# Nanobody mutations at the EngB interface

Target, the probable GTP-binding protein EngB: MTATKATSDQPLFGRPWIFIRGVPSMKFLPPEGPLEIAFAGRSNVGKSSLINALVGQKGLARTSNTPGRTQELNYFVPEGYSGEGDDLPPMALVDMPGYGYAKAPKDHVDAWTKLVFDYLRGRATLKRVYLLIDSRHGIKANDEDVLTLLDKAAMSYQIVLTKTDKIKEAGVPRLIEETLEKIRKRPAAYPFVLSTSSEKDKGLKELRAAICETVGHFG

Starting nanobody (numbering is sequential along each chain): QVQLVESGGGSVQAGGSLRLSCAASGRTSSIPAMAWFRQAPGKERENVAVISWSKGNAYYAESVKGRFTISRDNAKNTVYLQMNSLKPEDTAVYYCAANVLSSAGGGYVGVSIYWGQGTQVTVSS

Backbone model:
């Protein structure tokens, strides 16, 4: 019933990954141990699909389109570690709650902001947030609000342009320069972007390599 | 496939100047941005300056504003870092880096980051 996954040339992604908990507030965070990275993005940017493709598993990260649902950070780690003592996983992946829901009530937006800002400022093992941006729209106003929150928290972030297969090839260099221009004065922004197309399963090797570099695994 | 080659590193006394160069070669038709990073012993690699390719807009780390200038020569696919009023704190290995586009077929354009091998800059007091 359990299948052994093939070995990856990126060791952090060469094992199956598991969900370990949903975190609705800071007191429910797992103990600080492994370094971690987080994914952020507007609802429907394809964040769950990207996470699943990144780790090579279907259905691990799940989409939520329901406004008013409890906002949680969802923690994932490679399988095979107890998580206790010195048997810690080599890293964790955090799926942050989506933002930008149409007609979201103010208290829902406020709850999101509080949870996310508390996390960004208070989690010492968080190394970088990968912010997903739909290539068809680029950075929008509510993305800029999140960028400002990341800058206020002094939390390093890197833009990942999703769905680049949905725009003309000739437009991608311009989109990248426009994106870089919007972030160039932002103190926490990593100065380069990455791209993916989860429909075509493209860009994942580059994203895995970037994550490995961020957590100190080159390779 | 892109290769980045840095040059211009060396030793200088505090207050001095150095000019770094980074030449991009290989498939260089689509490099929307280039940057300089540095890594001092025992520290994490940090961004020093970024330049957008077509517009030439620049960003600088606060620690180097007013002292360093990034510039480009589009015809040679080369980026420069003019470093003035150097301080011992500027001692590091300096790396050139680039956002590089590649066509992966099927309408997808991949975006990758390429790194040079680094050049040592040493500023003595």
């Amino acid at each position: 019933m359990t299948a052994t996954k093939a070995t990856s040339d990126q060791p952090l992604f060469g094992r199956p990954w598991i969900f370990i908990r949903g975190v609705p507030s800071m007191k429910f965070l797992p103990p600080e141990g492994p370094l971690e990275i987080a994914f952020a993005g507007r609802s429907n940017v394809g964040k769950s699909s990207l996470i699943n493709a990144l780790v090579g598993q279907k259905g691990l990260a799940r989409t939520s389109n329901t406004p008013g649902r409890t906002q949680e950070l969802n923690y994932f780690v490679p399988e095979g570690y107890s998580g206790e003592g010195d048997d810690l996983p080599p890293m964790a992946l955090v799926d942050m709650p989506g933002y930008g829901y149409a007609k979201a009530p103010k208290d829902h937006v406020d709850a999101w902001t509080k949870l996310v800002f508390d996390y960004l400022r208070g989690r010492a093992t968080l190394k970088r947030v990968y912010l997903l941006i739909d290539s068809r729209h680029g950075i929008k106003a509510n993305d800029e609000d999140v960028l400002t929150l990341l800058d206020k928290a002094a939390m390093s972030y890197q833009i990942v342009l999703t769905k680049t297969d949905k725009i003309k090839e000739a437009g991608v260099p311009r989109l990248i320069e426009e994106t870089l221009e919007k972030i160039r004065k932002r103190p926490a922004a990593y100065p380069f972007v990455l791209s993916t197309s989860s429909e075509k399963d493209k860009g994942l090797k580059e994203l895995r390599a970037a994550i490995c570099e961020t957590v100190g695994h080159f390779g | 496939q892109v290769q980045l080659v840095e040059s211009g590193g060396g030793s200088v006394q505090a207050g001095g100047s150095l000019r770094l160069s980074c030449a991009a070669s290989g498939r260089t038709s689509s490099i929307p941005a280039m940057a300089w990073f540095r890594q001092a012993p025992g520290k994490e690699r940090e961004n020093v300056a970024v330049i957008s390719w077509s517009k030439g807009n620049a960003y600088y780390a606060e620690s180097v504003k007013g002292r360093f200038t990034i510039s480009r020569d589009n015809a040679k696919n080369t980026v420069y870092l003019q470093m003035n009023s150097l301080k011992p704190e500027d001692t590091a290995v300096y790396y050139c880096a680039a956002n590089v586009l590649s066509s992966a077929g099927g309408g997808y354009v991949g975006v990758s980051i390429y790194w040079g091998q680094g050049t040592q800059v040493t500023v003595s007091s």

All structures and binding effects described here came from computation rather than measurement.

## CDR1 and CDR2 beside target Glu177

The first candidate put tyrosine in place of nanobody Pro32, and predicted binding was sharply reduced relative to the starting design, which served as the reference. The CDR1 proline had rested against Ile176 and Glu177 on a target helix. The mutant could not be placed reliably, possibly because the aromatic ring needed too much room.

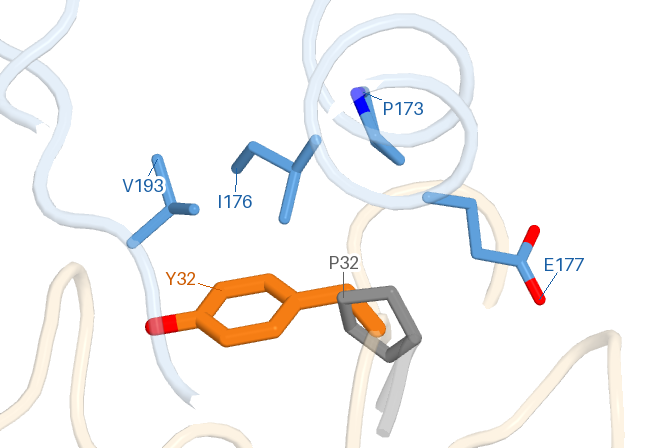
Tyrosine in place of Pro32 near target Ile176 and Glu177, with the old side chain gray, the new one orange and target residues blue. Here and below, any dashes link polar atoms that lie close in one sampled model; the text counts only contacts that most of the models share.

With asparagine in place of Ser54 and aspartate in place of Gly107, predicted affinity fell. In CDR2, Asn54 kept the serine's hydrogen bond to target Glu177 and added a backbone one. In CDR3, however, Asp107 brought a negative charge close to target Glu169, and neighboring Tyr108 lost its contacts with target Ser197 and Lys202. Repulsion may have outweighed the extra bonding.

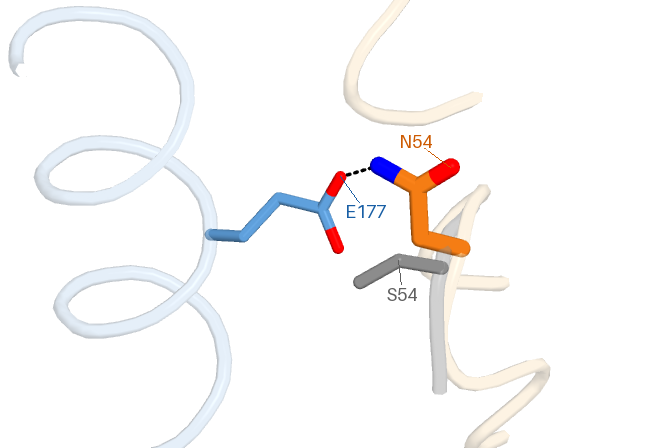
Asparagine in place of Ser54, with target Glu177.

## CDR3 beside target Glu169

A candidate with leucine in place of Pro32, glycine in place of Tyr108 and leucine in place of Val109 outperformed the reference in silico. Leu32 retained the proline's contacts. Gly108 gave up the tyrosine's hydrogen bonds to target Ser195 and Gly203 but bonded through its backbone to target Glu169, which nanobody Ser103 released. Leu109 still lay against target Glu169 and Val172, and also reached Pro173. A more flexible loop with a longer nonpolar side chain may have fitted this helix better, though the contributions were not separated. This became the reference.

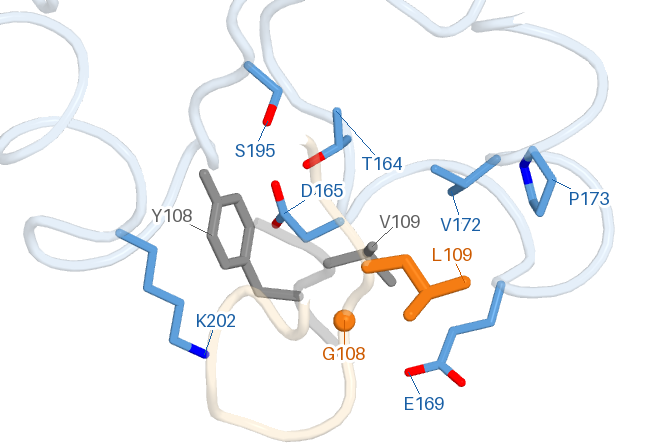
Glycine in place of Tyr108 and leucine in place of Val109, with target Glu169, Val172, Pro173, Ser195 and Lys202.

## The target surface from Arg184 to Ser195

Serine in place of Tyr59, asparagine in place of Gly106 and tyrosine in place of Ser112 gave a candidate expected to be a much weaker binder. Tyr59 in CDR2 had leaned on target Arg184 and Lys185, while the CDR3 positions only grazed EngB. No dependable complex emerged. Losing the ring that covered those long side chains was one plausible cause.

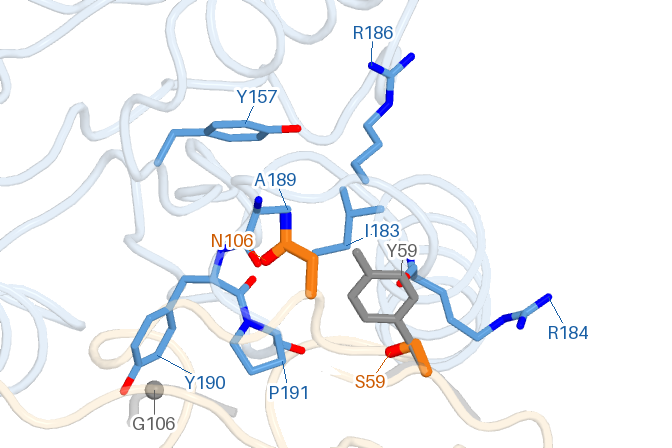
Serine in place of Tyr59 and asparagine in place of Gly106, overlaid on the reference pose, with target Arg184, Tyr190 and Pro191.

Arginine in place of Ala97 made predicted affinity fall steeply. This alanine, at the base of CDR3, had sat against target Phe192. The mutant had no reliable binding pose, suggesting that a long, charged side chain did not fit beside the ring.

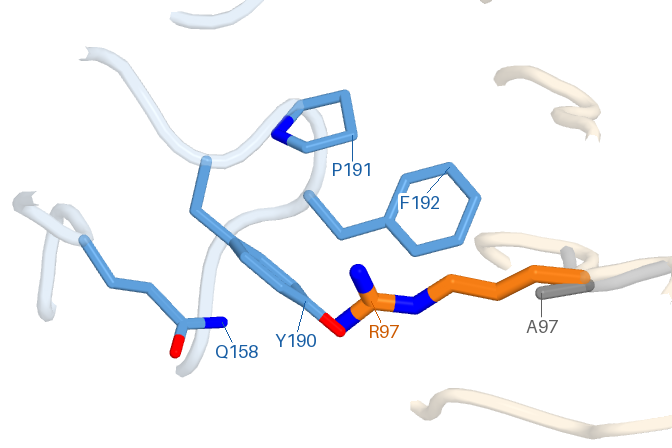
Arginine in place of Ala97, overlaid on the reference pose, with target Gln158 and Phe192.

Another candidate combined valine in place of Ala33, glutamate in place of Tyr59 and tyrosine in place of Asn99. It badly underperformed in silico. Ala33 and Asn99 had both touched target Phe192, with Asn99 also hydrogen-bonding to the target's Val193 backbone, and Tyr59 had covered target Arg184 and Lys185. The mutant's placement was uncertain, so neither crowding nor lost contacts could be singled out.

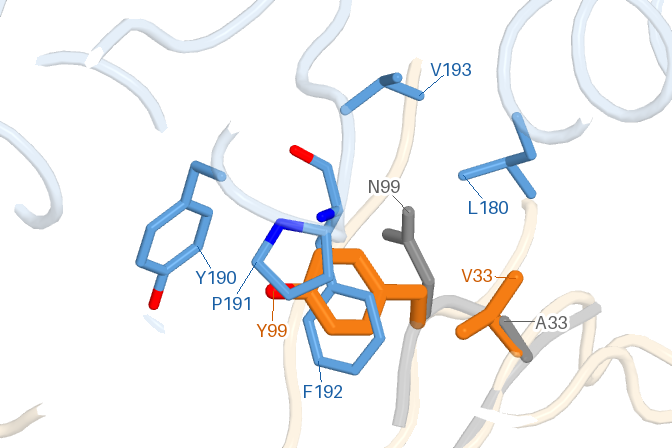
Tyrosine in place of Asn99 and valine in place of Ala33, overlaid on the reference pose, with target Leu180, Phe192 and Val193.

Predicted binding was greatly reduced by glutamine in place of Gly107 together with threonine in place of Ile113. Gln107 met target Lys200, where glycine had made no lasting contact. In CDR3, the smaller, more polar Thr113 kept target Phe192 but lost Leu194. The nanobody shifted and its Val111 came away from target Val193, Leu194 and Ser195, suggesting that the grip on this stretch mattered.

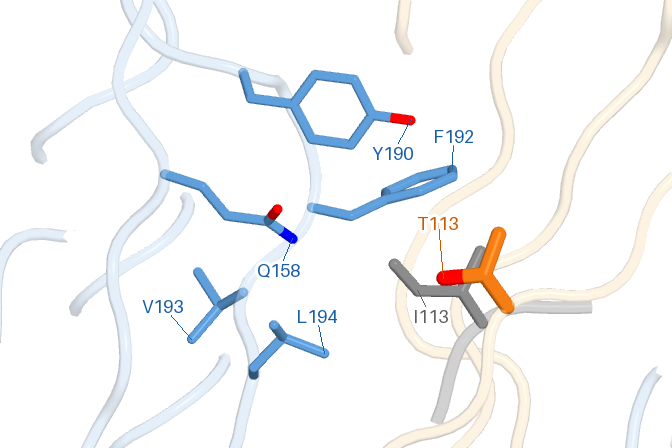
Threonine in place of Ile113, with target Phe192, Val193 and Leu194.

The next candidate had arginine in place of Lys55, glutamine in place of Asn57 and valine in place of Asn99, and was expected to be a far weaker binder. It adopted a different pose. Arg55 bonded to the backbone of target Leu120 and Ala153, where lysine had made no steady contact. Gln57 traded target Glu181 and Arg184 for the Lys127 backbone, and Val99 lay against target Lys152. Valine's side chain could not reproduce the hydrogen bond to target Val193, which may have helped dislodge the nanobody.

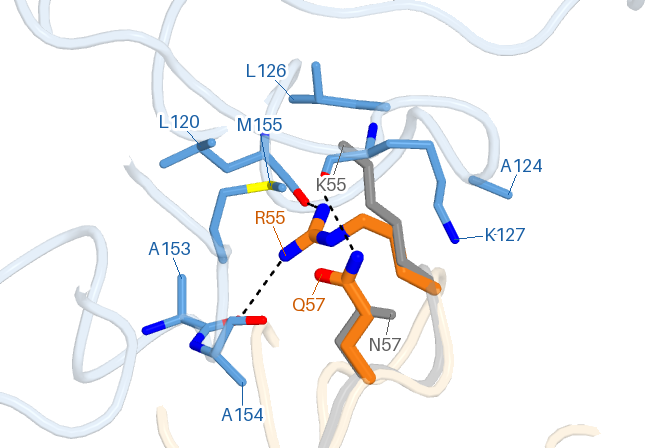
Arginine in place of Lys55 and glutamine in place of Asn57, with the reference nanobody overlaid on the new pose beside target Leu120, Lys127 and Ala153.

On its own, valine in place of Ala33 improved predicted binding. It kept target Phe192 and extended to Leu180, probably filling nonpolar space, although nanobody Asn57 lost its bond to target Glu181 and nanobody Ile113 left target Leu194. The earlier drop involving this valine therefore seemed to stem from its companion mutations or the combination. Val33 joined the reference.

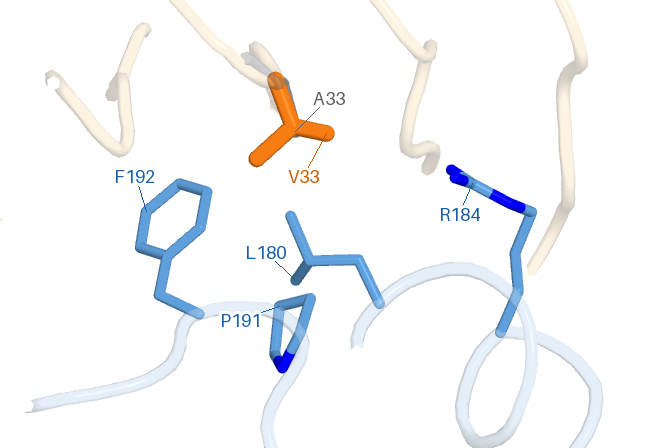
Valine in place of Ala33, with target Leu180 and Phe192.

## The edges of CDR3

Tryptophan in place of Tyr114 left predicted binding essentially unchanged. Both rings merely brushed the target's N-terminus, so the extra bulk apparently had little to engage. The mutation was not kept.

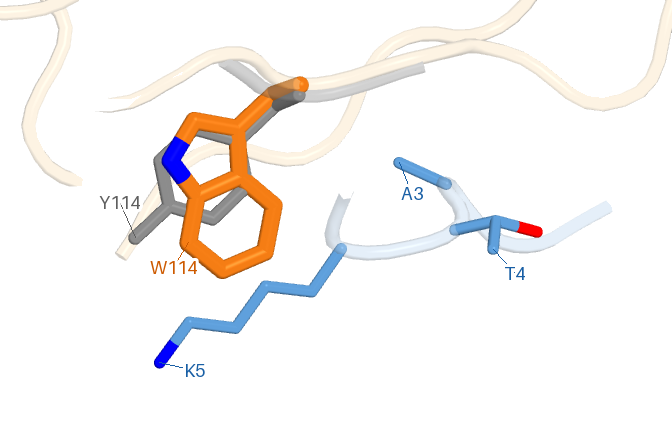
Tryptophan in place of Tyr114, with target Thr4 and Lys5.

With glycine in place of Ser52, asparagine in place of Gly108 and proline in place of Leu109, predicted affinity held about level. Nanobody positions 52 and 108 had little or no target contact before or after. Pro109 kept target Glu169 and Val172 but lost Pro173 and a backbone bond to Lys202, while nanobody Asn57 regained its bond to target Glu181. These changes may have offset each other, and the reference stayed.

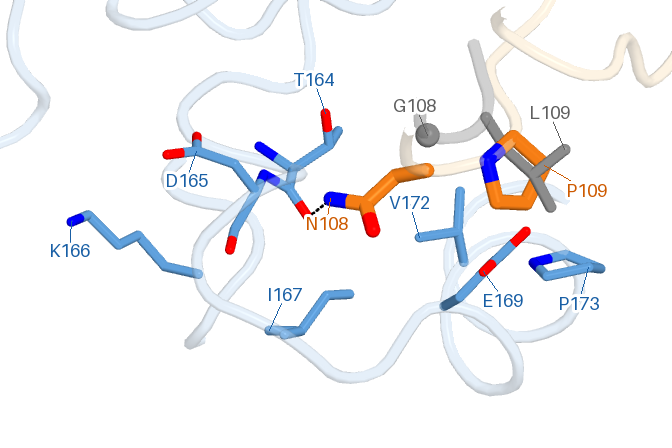
Proline in place of Leu109 and asparagine in place of Gly108, with target Thr164, Glu169, Val172 and Pro173.

## The target helix from Pro173 to Arg184

Isoleucine in place of Leu32, paired with tyrosine in place of Ser54, lowered predicted affinity markedly. Ile32 added target Pro173 to the Ile176 contact, and Tyr54, like the serine, hardly reached target Glu177. Several CDR3 contacts were lost, including nanobody Val111 on target Ile176, but the contacts did not clearly explain so large a drop.

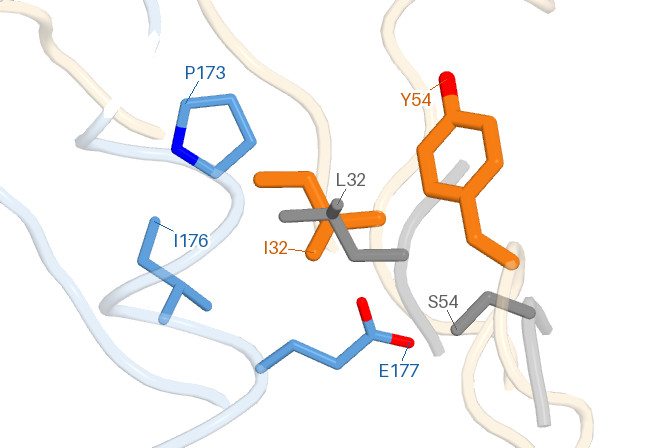
Isoleucine in place of Leu32 and tyrosine in place of Ser54, with target Pro173, Ile176 and Glu177.

Predicted affinity rose with tryptophan in place of Asn57 and isoleucine in place of Gly110. Both original residues had only skimmed EngB. Trp57 lay across target Leu180, Glu181 and Arg184 and hydrogen-bonded to Glu181, a role suited to a broad ring bearing an NH group. In CDR3, Ile110 rested on target Lys202. Nanobody Gly107 gained a backbone bond to that lysine and nanobody Ile113 recovered target Leu194, while nanobody Val33 lost target Leu180. Either mutation could have driven the gain, and both entered the reference.

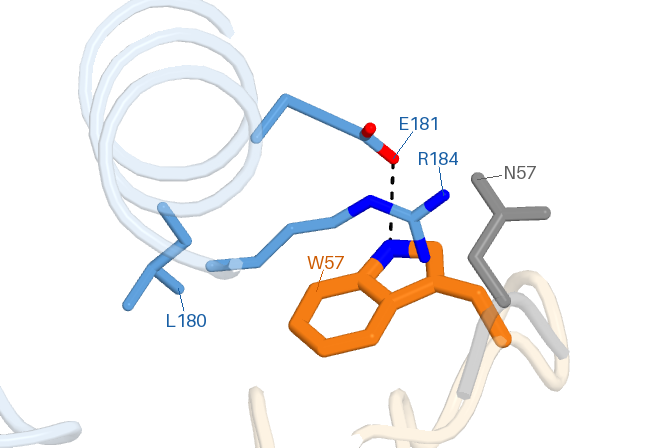
Tryptophan in place of Asn57, with target Leu180, Glu181 and Arg184.

## The pocket around target Phe192

A candidate carrying lysine in place of Val33, valine in place of Ala58 and serine in place of Gly107 underperformed in silico. Lys33 kept target Phe192, reached Leu180 and bonded to the Pro191 backbone, but brought a charge into nonpolar surroundings. Nanobody position 58 still had no steady contact. Ser107 lost the backbone bond to target Lys202, and nanobody Trp57 lost its bond to target Glu181. Any of these costs could have contributed.

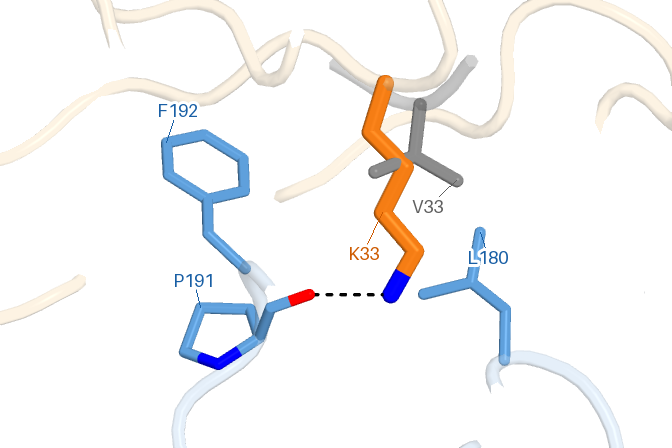
Lysine in place of Val33, with target Leu180, Pro191 and Phe192.

Leucine in place of Ala97 strongly reduced predicted binding. Leucine still touched target Phe192, but nanobody Val33 and Ala35 no longer did. Together with the arginine result, this suggested that position 97 had little room for a large side chain, even a nonpolar one.

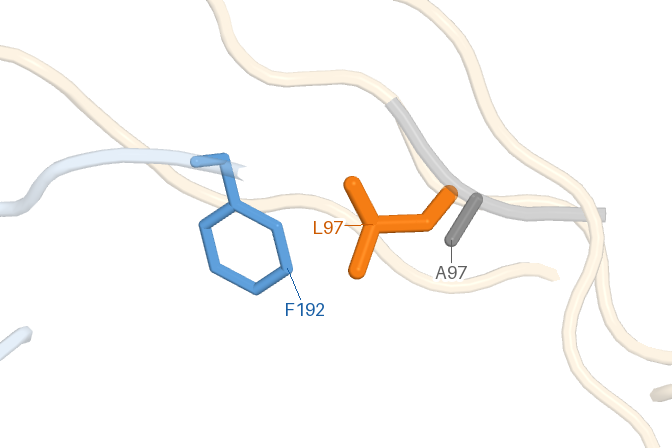
Leucine in place of Ala97, with target Phe192.

## What the predictions favored on EngB

The best design carried Leu32, Val33, Trp57, Gly108, Leu109 and Ile110. It had a confidently modelled interface and was expected to be a much stronger binder than the starting nanobody.

Final sequence: QVQLVESGGGSVQAGGSLRLSCAASGRTSSILVMAWFRQAPGKERENVAVISWSKGWAYYAESVKGRFTISRDNAKNTVYLQMNSLKPEDTAVYYCAANVLSSAGGGGLIVSIYWGQGTQVTVSS

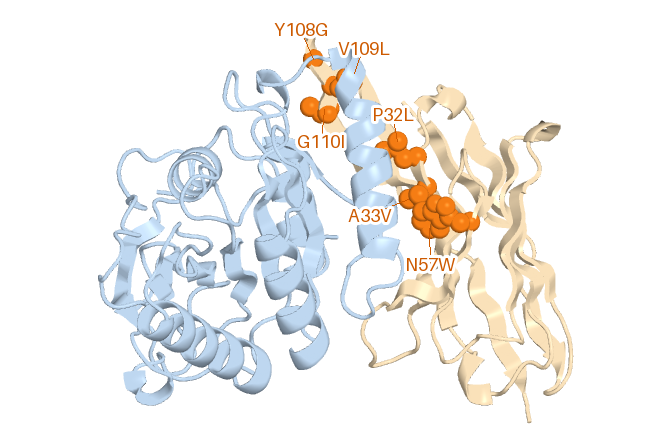
The final complex, with EngB pale blue, the nanobody pale orange and side chains that differ from the start as orange spheres.

The predictions favored a snug pocket for target Phe192, formed by nanobody Val33, Ala35, Phe37, Ala97, Asn99 and Ile113. Modest growth to valine suited position 33, while 97 did best as alanine. Along the adjoining target stretch, nanobody Asn99 and Val111 supplied hydrogen bonds, and Val111 and Ile113 provided nonpolar packing.

On the target helix, the favored design placed aliphatic side chains at nanobody positions 32, 101 and 109 against the Val172–Ile176 patch, and aromatic rings at 57 and 59 over the Leu180–Lys185 region. Nanobody Gly107 and Ile110 engaged target Lys202. Framework Glu44 and Arg45 formed salt bridges with target Lys127 and Glu213, though their importance was untested.

The clearest changes to avoid were tyrosine at nanobody position 32 and bulk at 97. Every candidate replacing nanobody Tyr59, Asn99, Gly107 or Ile113 was also predicted to bind more weakly, but always alongside other mutations, so the case for preserving those residues was less certain.